# Editing a minibinder against a DUF4351 domain-containing protein

The target is the DUF4351 domain-containing protein from Thiohalocapsa marina.

Target sequence: MICLPAGLEVDFRQQLYAYEEQQRMPYVTTVEQAGVEKGLQQGLQQGLQQGLQQGLQQGLQRGEATILQRLLSMKFGAEAAEQYRTRIEAAEPEQLERWSERILNAETPEMIFH

Starting binder sequence: SMLEELRALFAARRAYRAVQRARRRAQRNAGDGDDEDAGNREFLRAVRRAQRAGQRVRDLLDQ

Structure prediction before any mutation:
């Protein structure tokens, strides 16, 4: 399995905090220093959350394409599956969602992809 | 079977949408205090559920 192990945000965050401590200006008040640190921590947390969400979306999209490709081959044969392979691989998430909902009841490949 | 694969896919899609909702809630609660921590914990729980649903899809594809 991929990825950064879940929860390693703490180590990355600590390294960035140490770097910023070295850069801290000596005349900045304690309130201003706390505000800067909090803002940076919030930005890192939001960035990590966005990265996790984007990774899950990409994984979901690849899984949808793979399932659709497999089901097309099972239901309509390898030639049909190959005919639509490039379109499935290039599809946007909304297209893959619609097509996966259609394949159960489709009697022809054209009924899925129109 | 085709039905099992589609059911697993739809479950993974629902779990992913729950991650999106949890992220939006966590972003709204960004700030000090217990609300931010609770939002982050909720987001991570949704991510773990989505990872499990995705693993189910992968397991079915490996059969």
């Amino acid at each position: 399995m991929i990825c950064l192990p879940a929860g390693l945000e703490v180590d990355f965050r600590q390294q960035l905090y140490a770097y910023e401590e070295q850069q801290r200006m000596p005349y900045v008040t304690t309130v201003e220093q706390a505000g800067v640190e909090k803002g940076l921590q919030q930005g890192l947390q939001q960035g990590l959350q966005q990265g996790l969400q984007q990774g899950l979306q990409q994984g979901l999209q690849r899984g949808e394409a793979t399932i659709l490709q497999r089901l097309l081959s099972m239901k309509f044969g390898a030639e049909a599956a190959e005919q639509y392979r490039t379109r499935i691989e290039a599809a946007e998430p909304e297209q893959l969602e619609r097509w996966s909902e259609r394949i159960l009841n489709a009697e022809t490949p054209e009924m899925i992809f129109h | 079977s085709m039905l099992e694969e589609l059911r697993a896919l739809f479950a993974a899609r629902r779990a992913y949408r729950a991650v999106q909702r949890a992220r939006r809630r966590a972003q709204r609660n960004a700030g000090d205090g217990d609300d931010e921590d609770a939002g982050n914990r909720e987001f991570l729980r949704a991510v773990r559920r989505a990872q499990r649903a995705g693993q189910r899809v992968r397991d079915l594809l490996d059969q």

All structures and binding outcomes here are computed predictions, not measurements.

## Round 1: L9F

Q: Does L9F compromise recognition of the target?

A: Yes, predicted recognition is badly compromised. Leu9, on the binder's first helix, rests against target Glu64 and Ile67. With phenylalanine there, the binder cannot be placed reliably on the target. The rigid ring may be too bulky for a space that accommodates leucine. The starting design remains the incumbent.

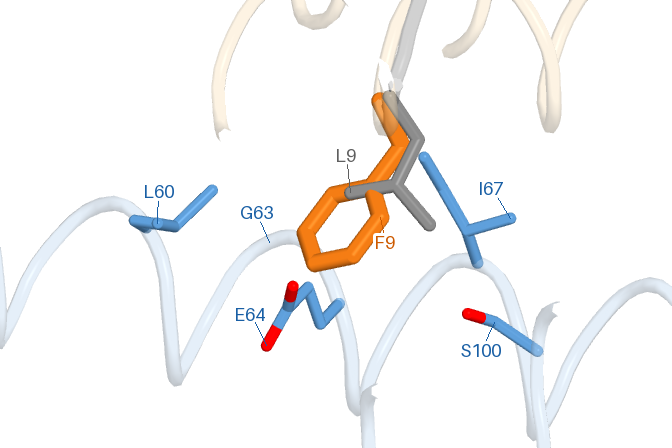
L9F laid onto the earlier design's pose, with the old side chain gray, the new one orange, and target residues including Glu64 and Ile67 blue. The close-ups each come from a single predicted structure, whose polar contacts are dashed; the text counts only contacts that most of the models share.

## Round 2: L6T

Q: What would you expect if L6T were applied to the binder?

A: Expect weaker binding. Leu6, also on the first helix, sits among target Leu71, Ile103 and Leu104, whereas the threonine variant finds no dependable binding arrangement. Threonine is shorter and more polar, so it probably fits this hydrophobic patch less well. Leu6 stays.

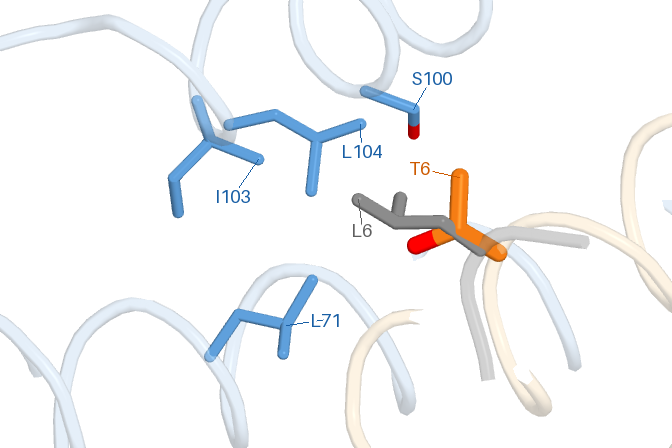
L6T beside target Leu71, Ser100, Ile103 and Leu104.

## Round 3: N40Q

Q: Any binding penalty from N40Q?

A: None is predicted, and no bonus either. Asn40, on the binder's second helix, touches target Gln45 and hydrogen-bonds to Gln49. The longer glutamine instead touches and hydrogen-bonds to target Gln23 and Gln45, while binder Glu36 gains a salt bridge with target Lys38. One set of polar contacts seems about as good as the other, and the edit is not kept.

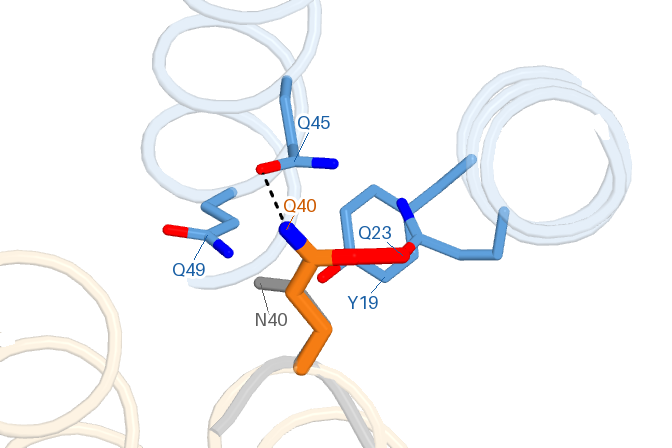
N40Q near target Gln23, Gln45 and Gln49, with the old binder laid onto the new pose.

## Round 4: L9Y

Q: Rank L9Y against the incumbent: which binds the target more strongly?

A: The incumbent, by a wide predicted margin. Replacing the leucine that lies against target Glu64 and Ile67 leaves the binder's position uncertain. Tyrosine offers a hydroxyl yet fares poorly, as phenylalanine does, which suggests that the ring itself is a poor fit. Leu9 is retained.

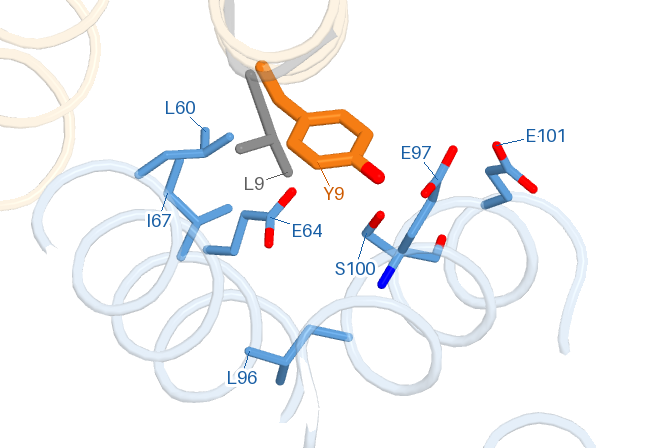
L9Y laid onto the earlier design's pose, among target residues including Leu60, Glu64, Ile67 and Ser100.

## Round 5: F43L

Q: Is the F43L variant a stronger binder than the incumbent?

A: No, it is predicted to be far weaker. Phe43, on the binder's second helix, lies against target Gln49 and Leu52, and no convincing complex emerges with leucine in its place. Both side chains are hydrophobic, so this site may depend on the ring's broad, flat surface. Phe43 stays.

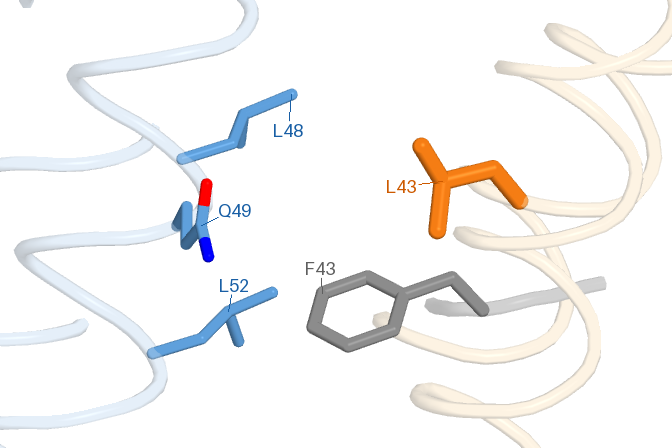
F43L next to target Leu48, Gln49 and Leu52.

## Round 6: E5H

Q: Does E5H compromise recognition of the target?

A: No, predicted recognition improves greatly. Glu5, on the binder's first helix, forms a salt bridge with target Arg70, while histidine nestles against both Arg70 and Leu71. Binder Met2 also gains contact with target Ile103 and Leu104, although binder Arg23 loses its hydrogen bond to target Gln53. Closer packing around the hydrophobic patch plausibly outweighs the salt bridge, since charged pairs must compete with water. The E5H variant becomes the incumbent.

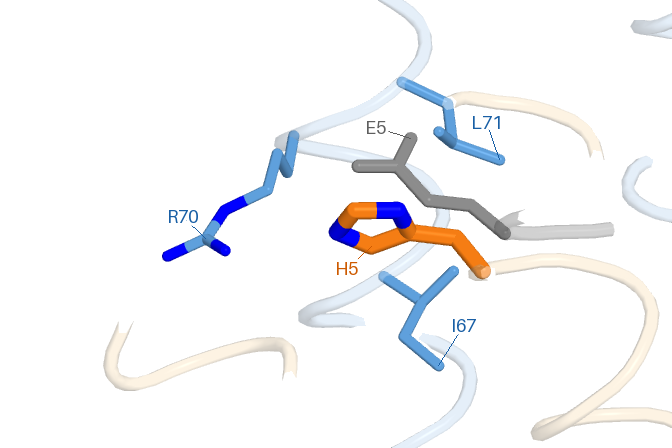
E5H alongside target Ile67, Arg70 and Leu71.

## Round 7: R58K

Q: What would you expect from making R58K in the incumbent?

A: Expect roughly unchanged binding. Arg58, on the binder's second helix, leans on target Met1. Lysine keeps the positive charge but makes no lasting contact with the target, so that touch on a terminal loop probably contributes little. The edit is set aside.

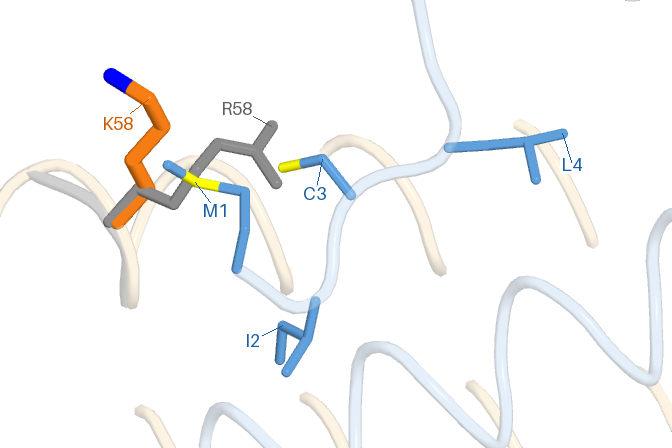
R58K near target Met1, Ile2, Cys3 and Leu4.

## Round 8: R23H

Q: Any binding penalty from R23H?

A: Yes, a large predicted penalty. Arg23, on the binder's first helix, lies along target Gln49, Gln50 and Gln53. Histidine keeps those neighbours and adds a hydrogen bond to Gln53, so the local contacts do not explain the drop. Farther away, binder Arg48 loses its salt bridge with target Glu9, and binder Ala50 loses contact with target Leu56, perhaps reflecting a wider shift in fit. Arg23 stays.

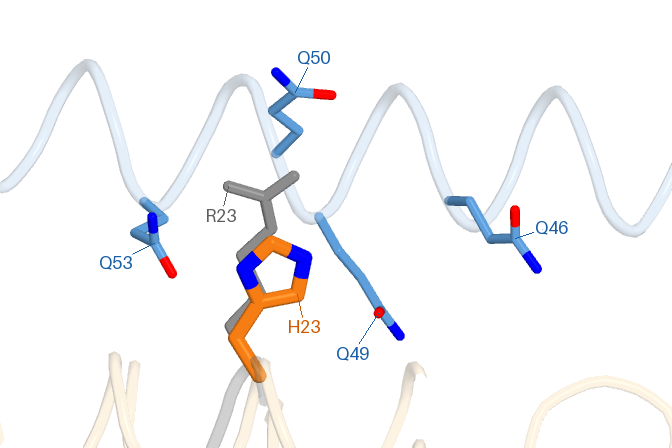
R23H among target Gln46, Gln49, Gln50 and Gln53.

## Round 9: R48N

Q: Between R48N and the incumbent, which binds the target more strongly?

A: Neither; they look equivalent in the predictions. Arg48, on the binder's second helix, touches target Glu9 and forms a salt bridge with it, while the short, neutral asparagine has no consistent partner. Binder Met2 also loses contact with target Ile103, and binder Asn40 loses a hydrogen bond to target Gln45. The bridge appears dispensable, so its loss alone is unlikely to explain round 8. The incumbent is unchanged.

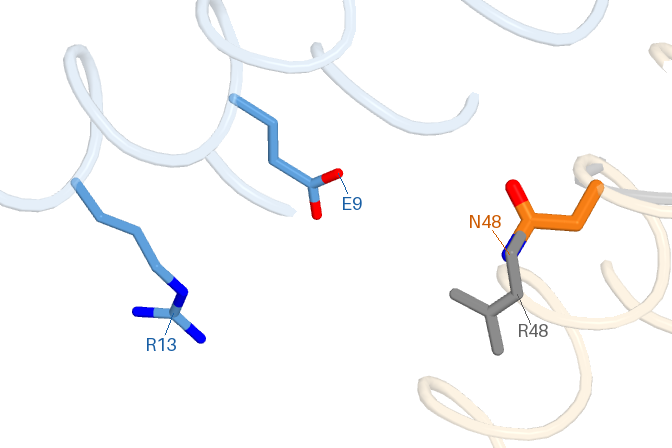
R48N near the target's Glu9 and Arg13.

## Round 10: L9P

Q: Is the L9P variant a stronger binder than the incumbent?

A: No, its modelled binding is much weaker. Leucine fits against target Glu64 and Ile67, but the proline variant has no well-defined position on the target. Proline lacks both leucine's reach and the backbone hydrogen that a helix needs for hydrogen bonding, so it probably removes packing and distorts the first helix. Leu9 remains.

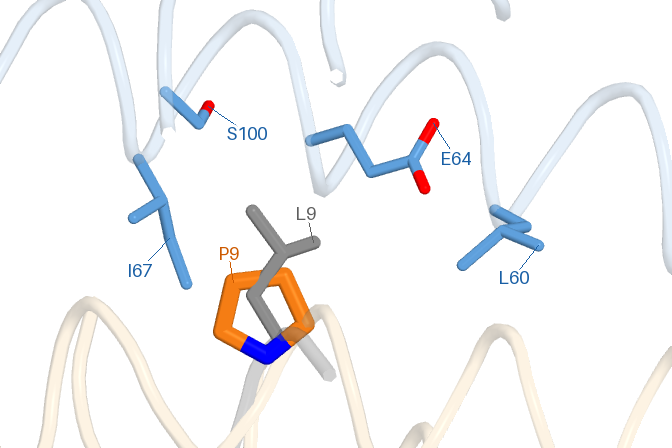
L9P beside target Leu60, Glu64, Ile67 and Ser100.

## Round 11: Q20K

Q: Does Q20K compromise recognition of the target?

A: No, recognition is predicted to improve. Gln20, on the binder's first helix, only grazes target Gln53, whereas lysine settles against it. Its longer, flexible chain may supply more surface for packing. The salt bridge from binder Arg48 to target Glu9 disappears, again suggesting that it matters little. Q20K joins E5H in the new incumbent.

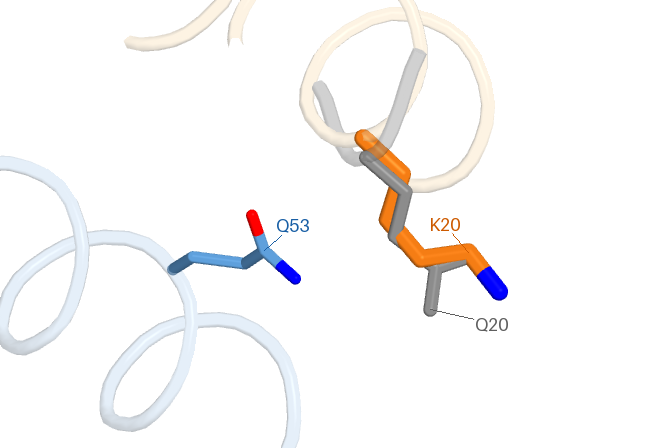
Q20K next to target Gln53.

## Round 12: R13E

Q: What would you expect if the binder carried R13E?

A: Expect much weaker binding. Arg13, on the binder's first helix, forms salt bridges with target Glu64 and Glu101, touches Glu97 and hydrogen-bonds to Ser100. With glutamate, the prediction no longer settles on a reliable complex. Reversing the charge in this acidic cluster probably replaces attraction with repulsion. Arg13 is kept.

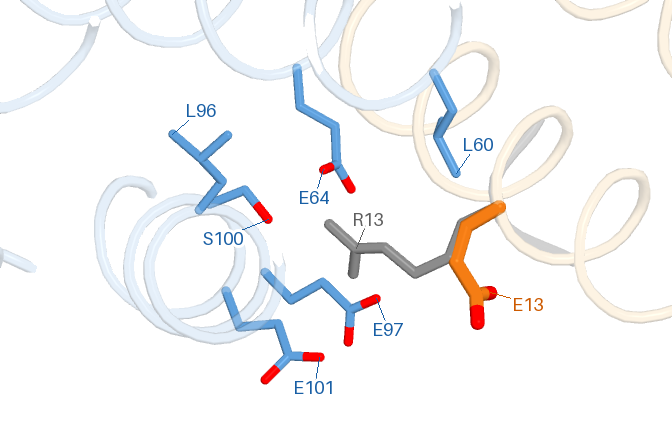
R13E laid onto the earlier design's pose, among target residues including Glu64, Glu97, Ser100 and Glu101.

## Round 13: R17E

Q: Any binding penalty from R17E?

A: The prediction shows neither penalty nor bonus. Binder Arg17, a helical turn beyond Arg13, forms a salt bridge with target Glu97. Glutamate puts a negative charge beside that same acid, and binder Arg13 loses its hydrogen bond to target Ser100. These contacts do not explain the tolerance, though water may screen the charges here. The incumbent keeps Arg17.

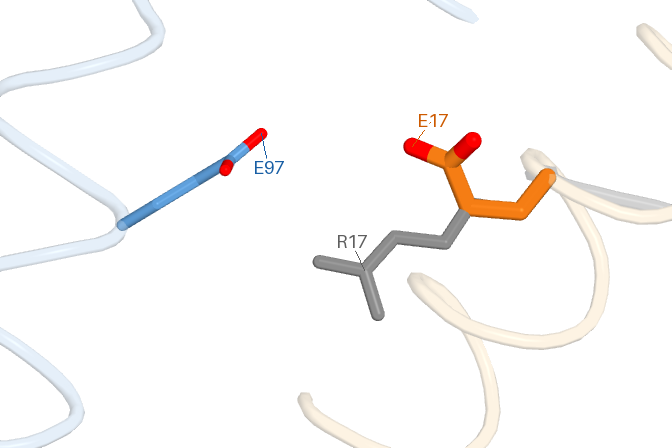
R17E beside target Glu97.

## Round 14: K20H

Q: Rank K20H against the incumbent: which is the stronger binder?

A: The incumbent is predicted to bind far more strongly. Binder Lys20 rests on target Gln53, which histidine only brushes. Binder Tyr16 also loses contact with Gln53, despite gaining a hydrogen bond to target Gln57. Lysine now outperforms both glutamine and histidine, which points to its reach or its charge, though the contact changes look modest for so large a drop. Lys20 stays.

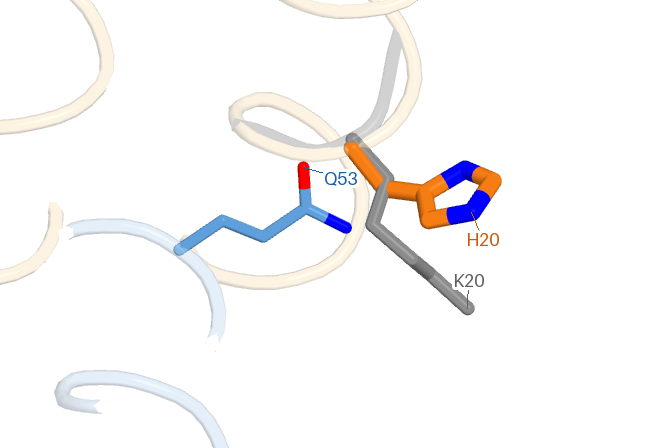
K20H next to target Gln53.

## Round 15: Y16V

Q: Is the Y16V variant a stronger binder than the incumbent?

A: Yes, it is predicted to be stronger. Tyr16, on the binder's first helix, spans target Gln53, Leu56, Gln57 and Leu60, and valine keeps all but Gln53. Binder Arg13 now reaches target Leu60, binder Val19 meets target Gln53, and binder Arg23 hydrogen-bonds to target Gln50. A compact hydrophobic side chain may let its neighbours sit closer to the target. Y16V is carried forward with E5H and Q20K.

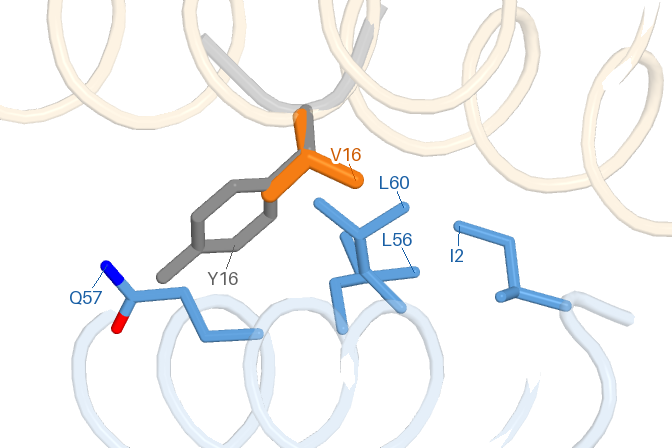
Y16V near target Leu56, Gln57 and Leu60, with the old binder laid onto the new pose.

## Round 16: L6F

Q: Does L6F compromise recognition of the target?

A: Yes, modelled recognition is poorer. In the incumbent, Leu6 contacts target Leu71, Ser100 and Ile103. Phenylalanine trades these for target Leu104, and binder Arg13 loses its hydrogen bond to target Ser100. Together with L6T, this suggests that the site favors leucine's size and shape, and that being hydrophobic is not enough. The edit is dropped.

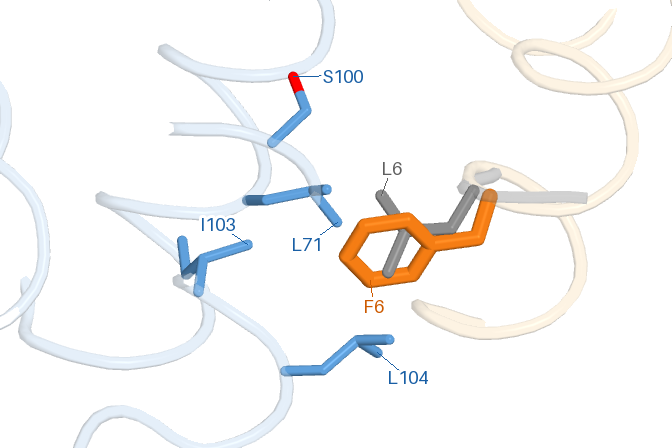
L6F among target Leu71, Ser100, Ile103 and Leu104.

## The final design

The best design combines E5H, Y16V and Q20K, all on the first helix. It is predicted to bind far better than the starting design, and its interface is modelled with confidence.

Final binder sequence: SMLEHLRALFAARRAVRAVKRARRRAQRNAGDGDDEDAGNREFLRAVRRAQRAGQRVRDLLDQ

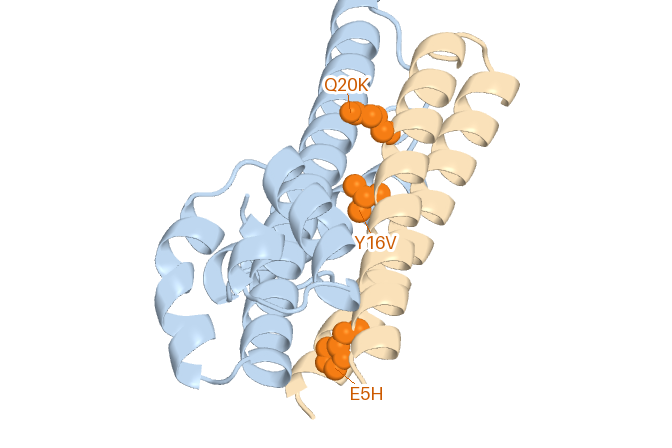
The whole final complex, with the target pale blue, the binder pale orange, and side chains that differ from the start shown as orange spheres.

## What this target wants from a binder

The predictions favor a closely fitted first helix. At its beginning, they prefer histidine over glutamate at binder position 5, against target Arg70 and Leu71. They favor leucine at position 6, facing target Leu71 and Ile103, and at position 9, facing target Glu64 and Ile67. Position 13 suits a positively charged arginine between target Glu64 and Glu101, and position 16 a compact valine against target Leu56 and Leu60. The long, flexible binder residues Lys20 and Arg23 suit the target's glutamine-rich stretch around Gln53.

On the second helix, the predictions favor aromatic Phe43 against target Gln49 and Leu52. The edits tried at binder positions 17, 40, 48 and 58 make little difference, so a modelled salt bridge or hydrogen bond is not necessarily an important one.

The binder changes to avoid, on these predictions, are threonine or phenylalanine at position 6, aromatic rings or proline at 9, a negative charge at 13, histidine at 20 or 23, and shrinking Phe43 to leucine.